# Tuning a nanobody against a bacterial DUF1330 protein

The starting design was a 113-residue nanobody directed at a bacterial DUF1330 domain-containing protein. All structures and binding effects described here came from computation, and none was measured.

Target sequence: MPAYIVFMREKTLDPSELETYWEKVKGTLDGHQLKVLAAYGKHLTLEGPAVEGVVIAEFPTFAEASDWYESPAYQQAAQHRHNGAIYRGLIVEGL

Starting nanobody: QVQLVESGGGLVQPGRSLRLSCAASGYTVENGSSAWYRQAPGKQRELVASIKLSGSLDYADSVKGRFTISRDNGKNTVYLQMNSLKPEDTAVYYCNVLAGLYWGQGTQVTVSS

Modelled complex:
Amino acid sequence: MPAYIVFMREKTLDPSELETYWEKVKGTLDGHQLKVLAAYGKHLTLEGPAVEGVVIAEFPTFAEASDWYESPAYQQAAQHRHNGAIYRGLIVEGL
Amino acid sequence: QVQLVESGGGLVQPGRSLRLSCAASGYTVENGSSAWYRQAPGKQRELVASIKLSGSLDYADSVKGRFTISRDNGKNTVYLQMNSLKPEDTAVYYCNVLAGLYWGQGTQVTVSS
């Protein structure tokens, strides 16, 4: 069954750290089978506090999504994401 | 899919102006950073101008005072106004977003007499 990582950017704290994250994250994707389904596309907040943008990525399995998120390369890049903004992130198994 | 489509390139004489456009679809330019790069034959791709998420602008020394990056969030488009063009500006110009995560296909600018 596929799995989805959803990142919602709730509040930017340090834009330059987000730019560093974007520079580094591309290299973490090589060797992983993923498809980006949304990358800060048009969105509308239906309920709850507004978000700035949403990323959705599809992985072949939950384990492969978790492997990417926990990979040393991604975690090194993710320090910049955590410094740069408040996100809500999760992995969900699909049908 | 995120798509970036550059337009506005062409052949012009030195001293003239061009305006490049980078129209985005599947991505909202307001929510990230955008940049223009260029690559001349046999050379490495180089940064020309950027507009950061903060709104800060940066320019290569070789284009300061001549080129202006801007964006129109309503049209979801990033622009590069190129004035006082020189033969040294001849290159394929690429836009990118999210610090190089997505790139357009490029538009040729040729400056020659």
């Amino acid at each position: 069954m596929p799995a989805y990582i959803v990142f919602m950017r709730e509040k930017t704290l340090d834009p330059s750290e987000l730019e560093t994250y974007w520079e580094k994250v591309k290299g973490t994707l090589d060797g992983h089978q993923l498809k980006v389904l949304a990358a800060y596309g048009k969105h509308l907040t239906l309920e709850g506090p507004a978000v700035e943008g949403v990323v959705i990525a599809e992985f072949p399995t939950f384990a492969e999504a978790s492997d990417w998120y926990e990979s040393p390369a991604y975690q090194q890049a993710a320090q910049h994401r955590h410094n740069g903004a408040i996100y809500r992130g999760l992995i969900v198994e699909g049908l | 899919q995120v798509q970036l489509v550059e337009s506005g390139g062409g052949l012009v004489q030195p001293g003239r102006s061009l305006r490049l456009s980078c129209a985005a679809s599947g991505y909202t330019v307001e929510n990230g950073s955008s940049a223009w790069y260029r690559q001349a034959p046999g050379k490495q791709r180089e940064l020309v101008a950027s507009i950061k998420l903060s709104g800060s602008l940066d320019y290569a020394d070789s284009v300061k005072g001549r080129f202006t990056i801007s964006r129109d969030n309503g049209k979801n488009t990033v622009y590069l106004q190129m004035n006082s063009l020189k033969p040294e500006d001849t290159a394929v110009y690429y836009c990118n977003v999210l610090a190089g995560l997505y790139w357009g296909q490029g538009t040729q600018v040729t400056v020659s007499s």

Residues are numbered sequentially along each chain, with no antibody numbering scheme.

The nanobody sat across a target helix and the neighboring strands and loop. In CDR1, Y27 and N31 rested against target Y40, and T28 hydrogen-bonded to the Y40 backbone. N31 also bonded to target R9 through its own backbone, and to the backbone of target E52.

CDR2 covered one end of the helix, with K52 against target E19, L53 and S54 against P15, and the L53 backbone bonded to E19. In CDR3, L98 touched target W22 and Y40, A99 touched W22 and E23, L101 lay on V25 and K26, and Y102 met A39.

Every swap below was made in the nanobody, on the best design so far.

## 1. L98F

The L98F mutant was expected to bind far more weakly than the starting design. In CDR3, L98 had nestled against target W22 and Y40, but with phenylalanine no reliable binding pose emerged. An aromatic ring might seem a natural partner for those residues, yet it is wider and stiffer than leucine and may not have fitted.

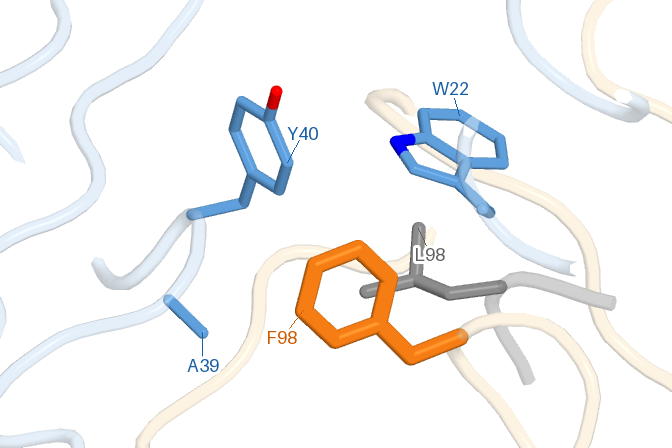
L98F beside target W22, A39 and Y40, with the old side chain in gray, the new one in orange and target residues in blue. Only one of the repeated predictions is pictured each time, with dashes for its possible hydrogen bonds; the discussion ignores those that don't recur across predictions.

## 2. L101T

With L101T, the predicted interaction lost strength. This CDR3 leucine had covered target V25 and K26, and the mutant could not be placed with confidence. Threonine is shorter and more polar, so it probably offered less to valine and the greasy stem of lysine.

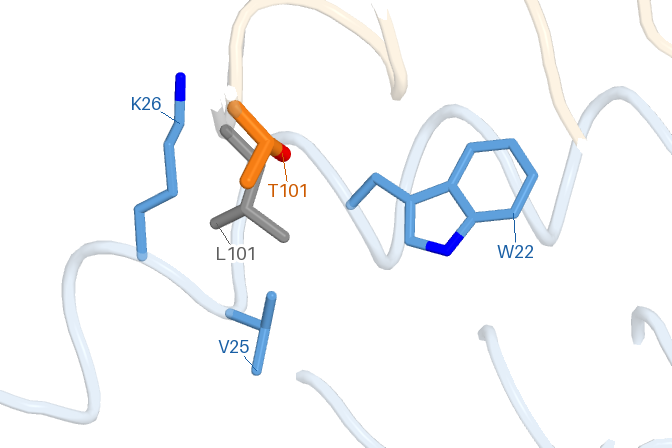
L101T with target W22, V25 and K26.

## 3. L98D

L98D came out as a much weaker predicted binder. Leucine's packing against target W22 and Y40 gave way to an uncertain pose. Aspartate would bring a charge against two aromatic rings, likely paying to shed water while getting little back.

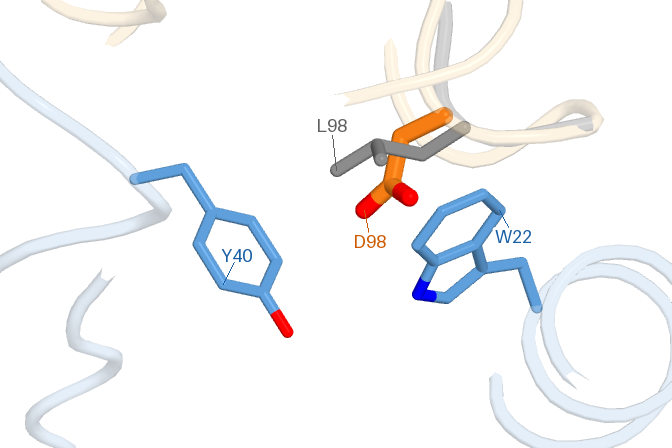
L98D, laid onto the earlier design's pose, with target W22 and Y40.

## 4. S33M + L101T

One would have expected S33M + L101T to bind much less tightly than the starting design. S33 in CDR1 had only grazed target E19 and W22, while L101 had covered V25 and K26. The mutant had no dependable pose. The loss exceeded that of L101T alone, hinting that methionine added to the trouble, though it was never tried by itself.

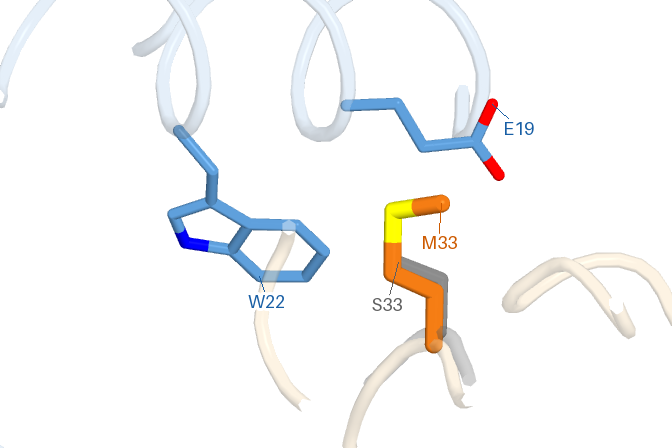
The S33M swap with target E19 and W22.

## 5. L98K

The modelled interaction weakened sharply with L98K. How the mutant would sit was unclear, leaving no trustworthy counterpart to leucine's contacts with target W22 and Y40. Lysine can pair with aromatic rings, but with both charges now faring poorly, this spot appeared to prefer a compact hydrocarbon.

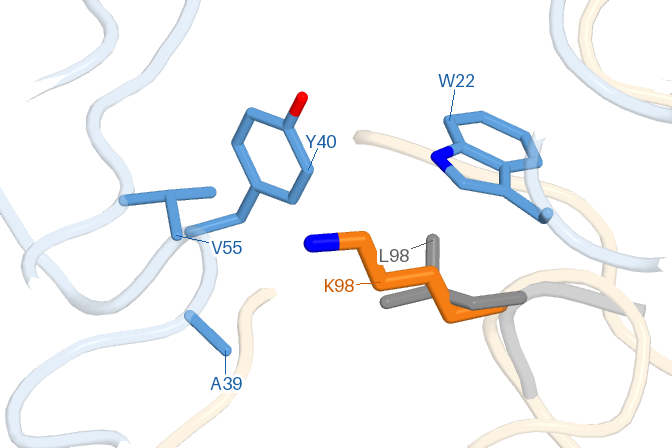
L98K, laid onto the earlier design's pose, with target W22, A39, Y40 and V55.

## 6. A99L

A99L gave a far weaker binder in the predictions. The CDR3 alanine had sat against target W22 and E23, and its replacement left the pose unresolved. Leucine reaches considerably farther from the backbone and may have crowded the helix.

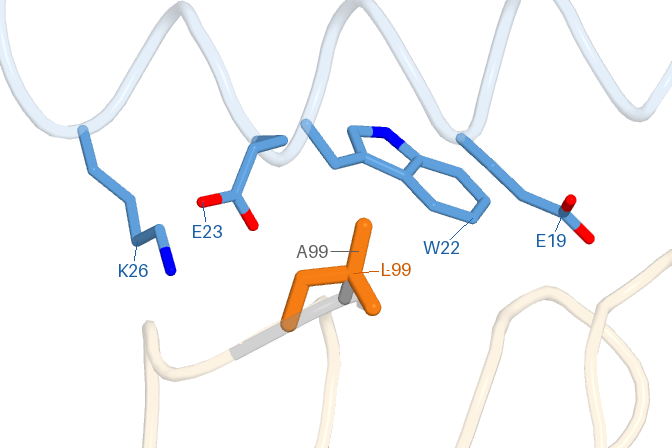
A99L with target E19, W22, E23 and K26.

## 7. N31D + L98F

The N31D + L98F mutant was expected to bind far less well than the starting design. N31 in CDR1 had linked target R9, Y40 and E52, and L98 had touched W22 and Y40, but neither new residue could be located reliably. Aspartate lacks asparagine's side-chain hydrogen-bond donor. Still, L98F had caused a large loss alone, so the effect of N31D remained unknown.

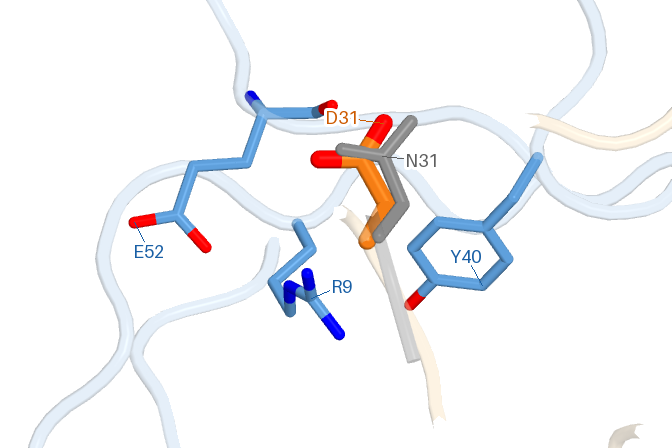
The N31D swap with target R9, Y40 and E52.

## 8. A99G

A99G reduced the computed strength of the interaction, and the pose became doubtful. Glycine removed the methyl group that had touched target W22 and E23, and may also have loosened CDR3. Together with A99L, this suggested that the position needed some side chain, but a short one.

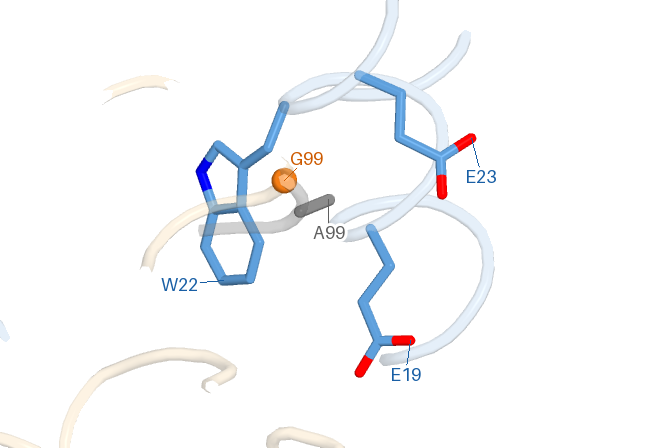
A99G with target E19, W22 and E23.

## 9. L98Y + Y102V

L98Y + Y102V was a much poorer predicted binder. These CDR3 positions had supplied contacts with target W22 and Y40 (from L98) and A39 (from Y102), and the mutant found no convincing pose. Tyrosine may have crowded position 98, as suspected for phenylalanine, while valine may have fallen short of A39. The two effects could not be separated.

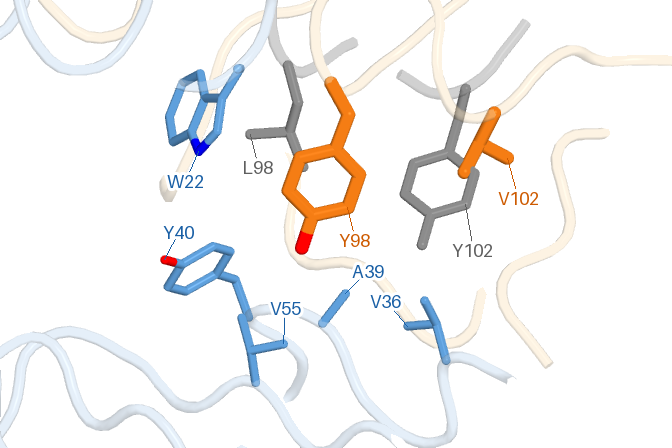
L98Y + Y102V with target W22, V36, A39, Y40 and V55.

## 10. N31Y + A99F

One would have expected much weaker binding from N31Y + A99F than from the starting design. Large rings replaced N31, which had met target R9, Y40 and E52, and A99, which had met W22 and E23. The resulting arrangement was uncertain. Crowding at position 99 would fit the A99L result, but either swap could have been responsible.

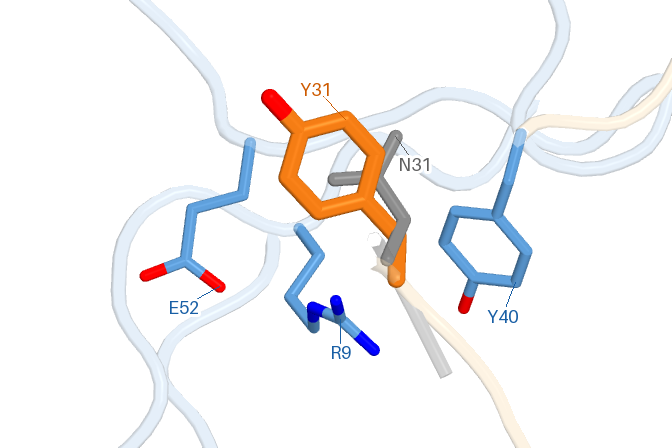
The N31Y swap with target R9, Y40 and E52.

## 11. N31P

The predicted interaction lost a great deal of strength with N31P, and no pose could be trusted. N31 had packed against target Y40 and hydrogen-bonded to R9 and the E52 backbone. Proline has neither a polar side chain nor a backbone NH, and it restricts the loop's shape, so it plausibly disrupted that network.

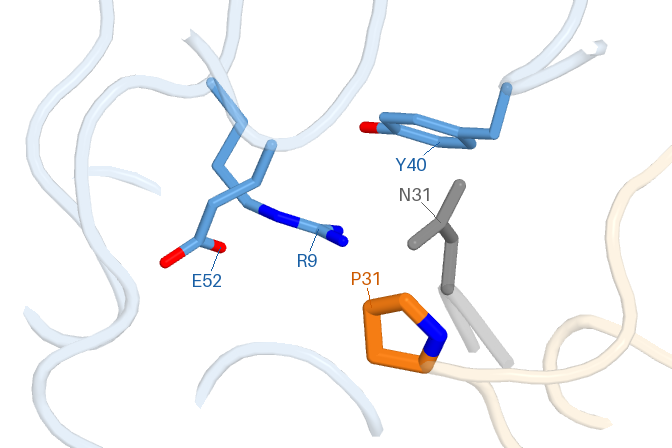
N31P with target R9, Y40 and E52.

## 12. A99V

A99V was comparable to the starting design in predicted binding. Valine kept alanine's contacts with target W22 and E23 and also reached E19. Being shorter than leucine, it apparently fitted, but the extra contact brought no clear benefit and alanine stayed.

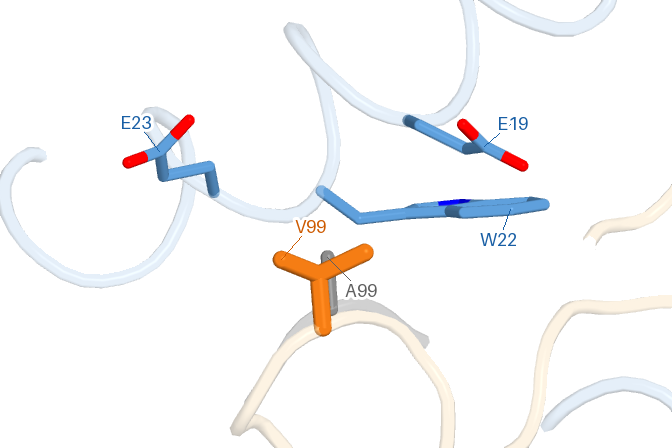
A99V with target E19, W22 and E23.

## 13. G26N

The G26N mutant was expected to bind about as tightly as the starting design. At this edge of CDR1, glycine had only brushed target A39 and G41, and asparagine did the same. The position seemed too peripheral for this swap to matter, and it was not kept.

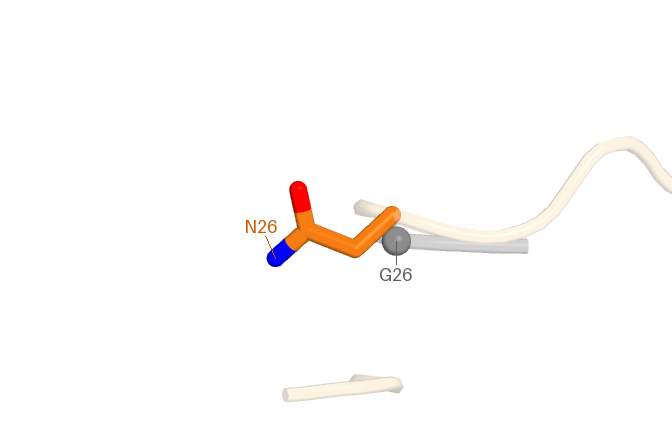
G26N, with no target residue close enough to be drawn.

## 14. S33D + K52R

The modelled interaction gained strength with S33D + K52R, which became the best design so far. In CDR2, K52 had simply leaned on target E19, whereas R52 formed a salt bridge with it. In CDR1, S33 had skimmed E19 and W22, whereas D33 packed against E19, bringing two negative charges close together. Nearby, nanobody L53 gained packing against target L18, E19 and W22.

The polar contact with E19 and the snugger L53 may have outweighed the repulsion. Because the swaps arrived together, neither could claim the gain.

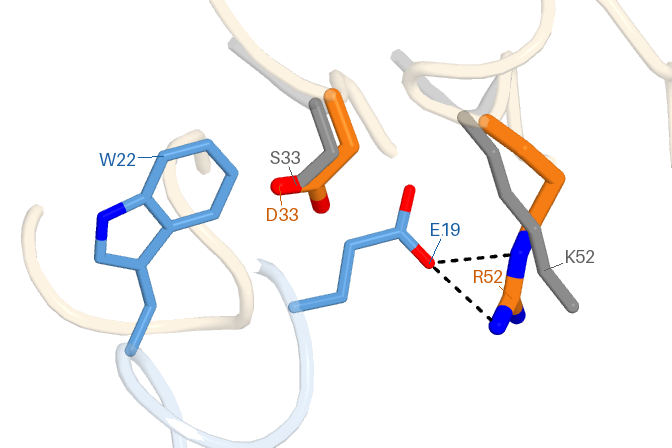
S33D + K52R with target E19 and W22.

## 15. L101W

L101W produced a stronger predicted binder than the best design so far and was carried forward with D33 and R52. Tryptophan retained leucine's contacts with target V25 and K26, spread onto W22 and L29, and hydrogen-bonded to the W22 backbone. Its broad ring and NH donor seemed well matched to this largely hydrophobic stretch of helix, consistent with the earlier loss for the smaller threonine.

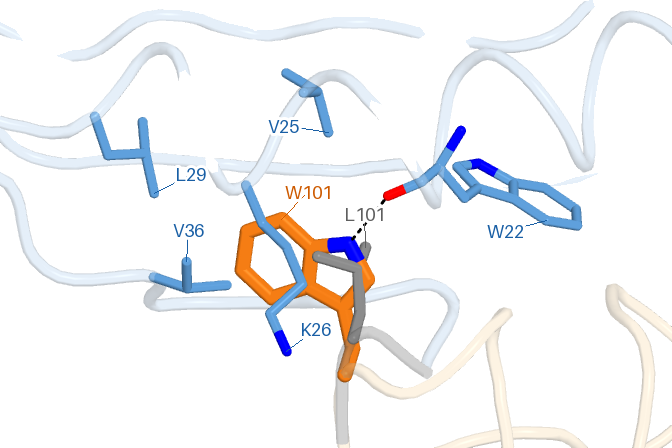
L101W with target W22, V25, K26, L29 and V36.

## 16. G32F + W101D

One would have expected G32F + W101D to bind far more weakly than the best design so far. G32 in CDR1 had scarcely met target W22, while W101 had engaged W22, V25, K26 and L29. The mutant lacked a credible pose. Trading that ring for a small charged group was a likely cause, although phenylalanine could also have crowded or reshaped CDR1.

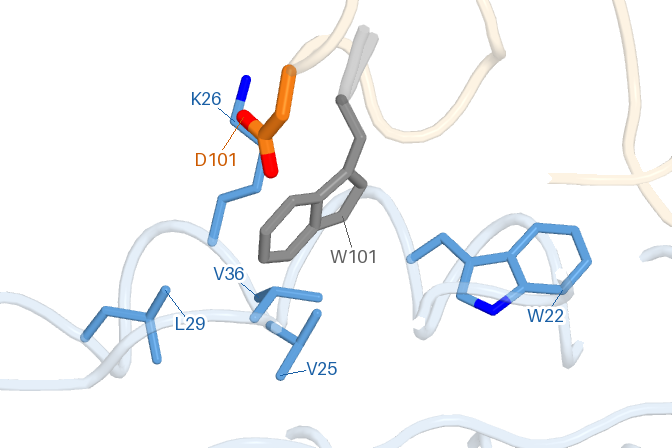
The W101D swap, laid onto the earlier design's pose, with target W22, V25, K26, L29 and V36.

## 17. Y102T

Y102T greatly weakened the computed interaction relative to the best design so far, and left the pose in doubt. The tyrosine had rested on target A39, a modest contact that did not readily explain so large a loss. Its ring may also have supported the shape of CDR3 in a way threonine could not.

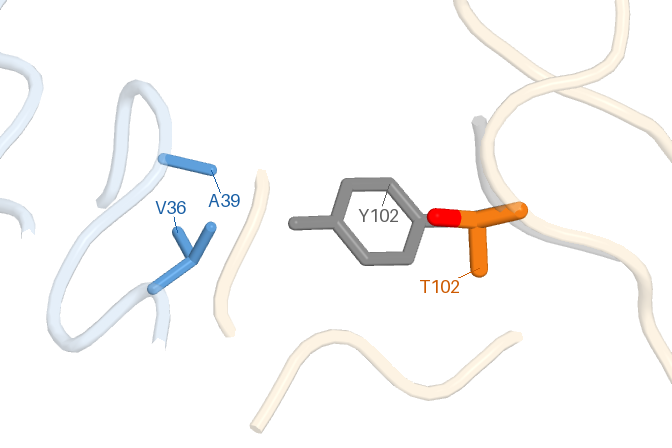
Y102T, laid onto the earlier design's pose, with target V36 and A39.

## 18. R52H

R52H was predicted to bind more strongly than the best design so far, and it was kept. Arginine had packed against target E19 and formed a salt bridge with it; histidine preserved the packing and made a hydrogen bond instead. The contacts alone did not explain the gain, though a compact ring may have suited the space better than a long, flexible chain.

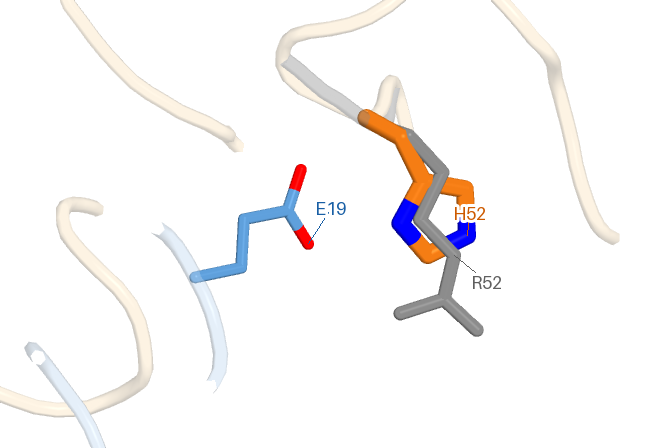
R52H with target E19.

## What this target wants from a binder

The best design overall carried S33D + K52H + L101W relative to the start. It had a confidently modelled interface and far stronger predicted binding.

Final nanobody: QVQLVESGGGLVQPGRSLRLSCAASGYTVENGDSAWYRQAPGKQRELVASIHLSGSLDYADSVKGRFTISRDNGKNTVYLQMNSLKPEDTAVYYCNVLAGWYWGQGTQVTVSS

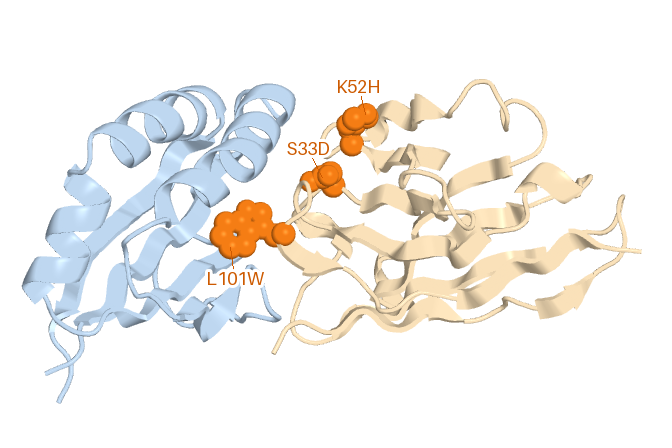
The whole final complex, with the target in pale blue, the nanobody in pale orange and side chains that differ from the start as orange spheres.

In CDR3, the predictions favor hydrophobic side chains of carefully matched size. Position 98 suits leucine against target W22 and Y40, and position 99 suits alanine or valine against W22 and E23. Position 101 benefits from tryptophan, spanning target W22, V25, K26 and L29, while position 102 does best keeping its tyrosine by A39.

In CDR2, they favor a hydrogen-bonding partner for target E19 at position 52, with histidine the best of those tried, and L53 alongside on the helix. D33 belongs to the best design, but its own value is unproven, and it sits near a like charge. The CDR1 contacts from Y27, T28 and N31 around target Y40 persisted in the final complex, although only N31 was probed.

The predictions argue against rings or charges at 98, glycine or long side chains at 99, small polar residues at 101 or 102, and proline at 31.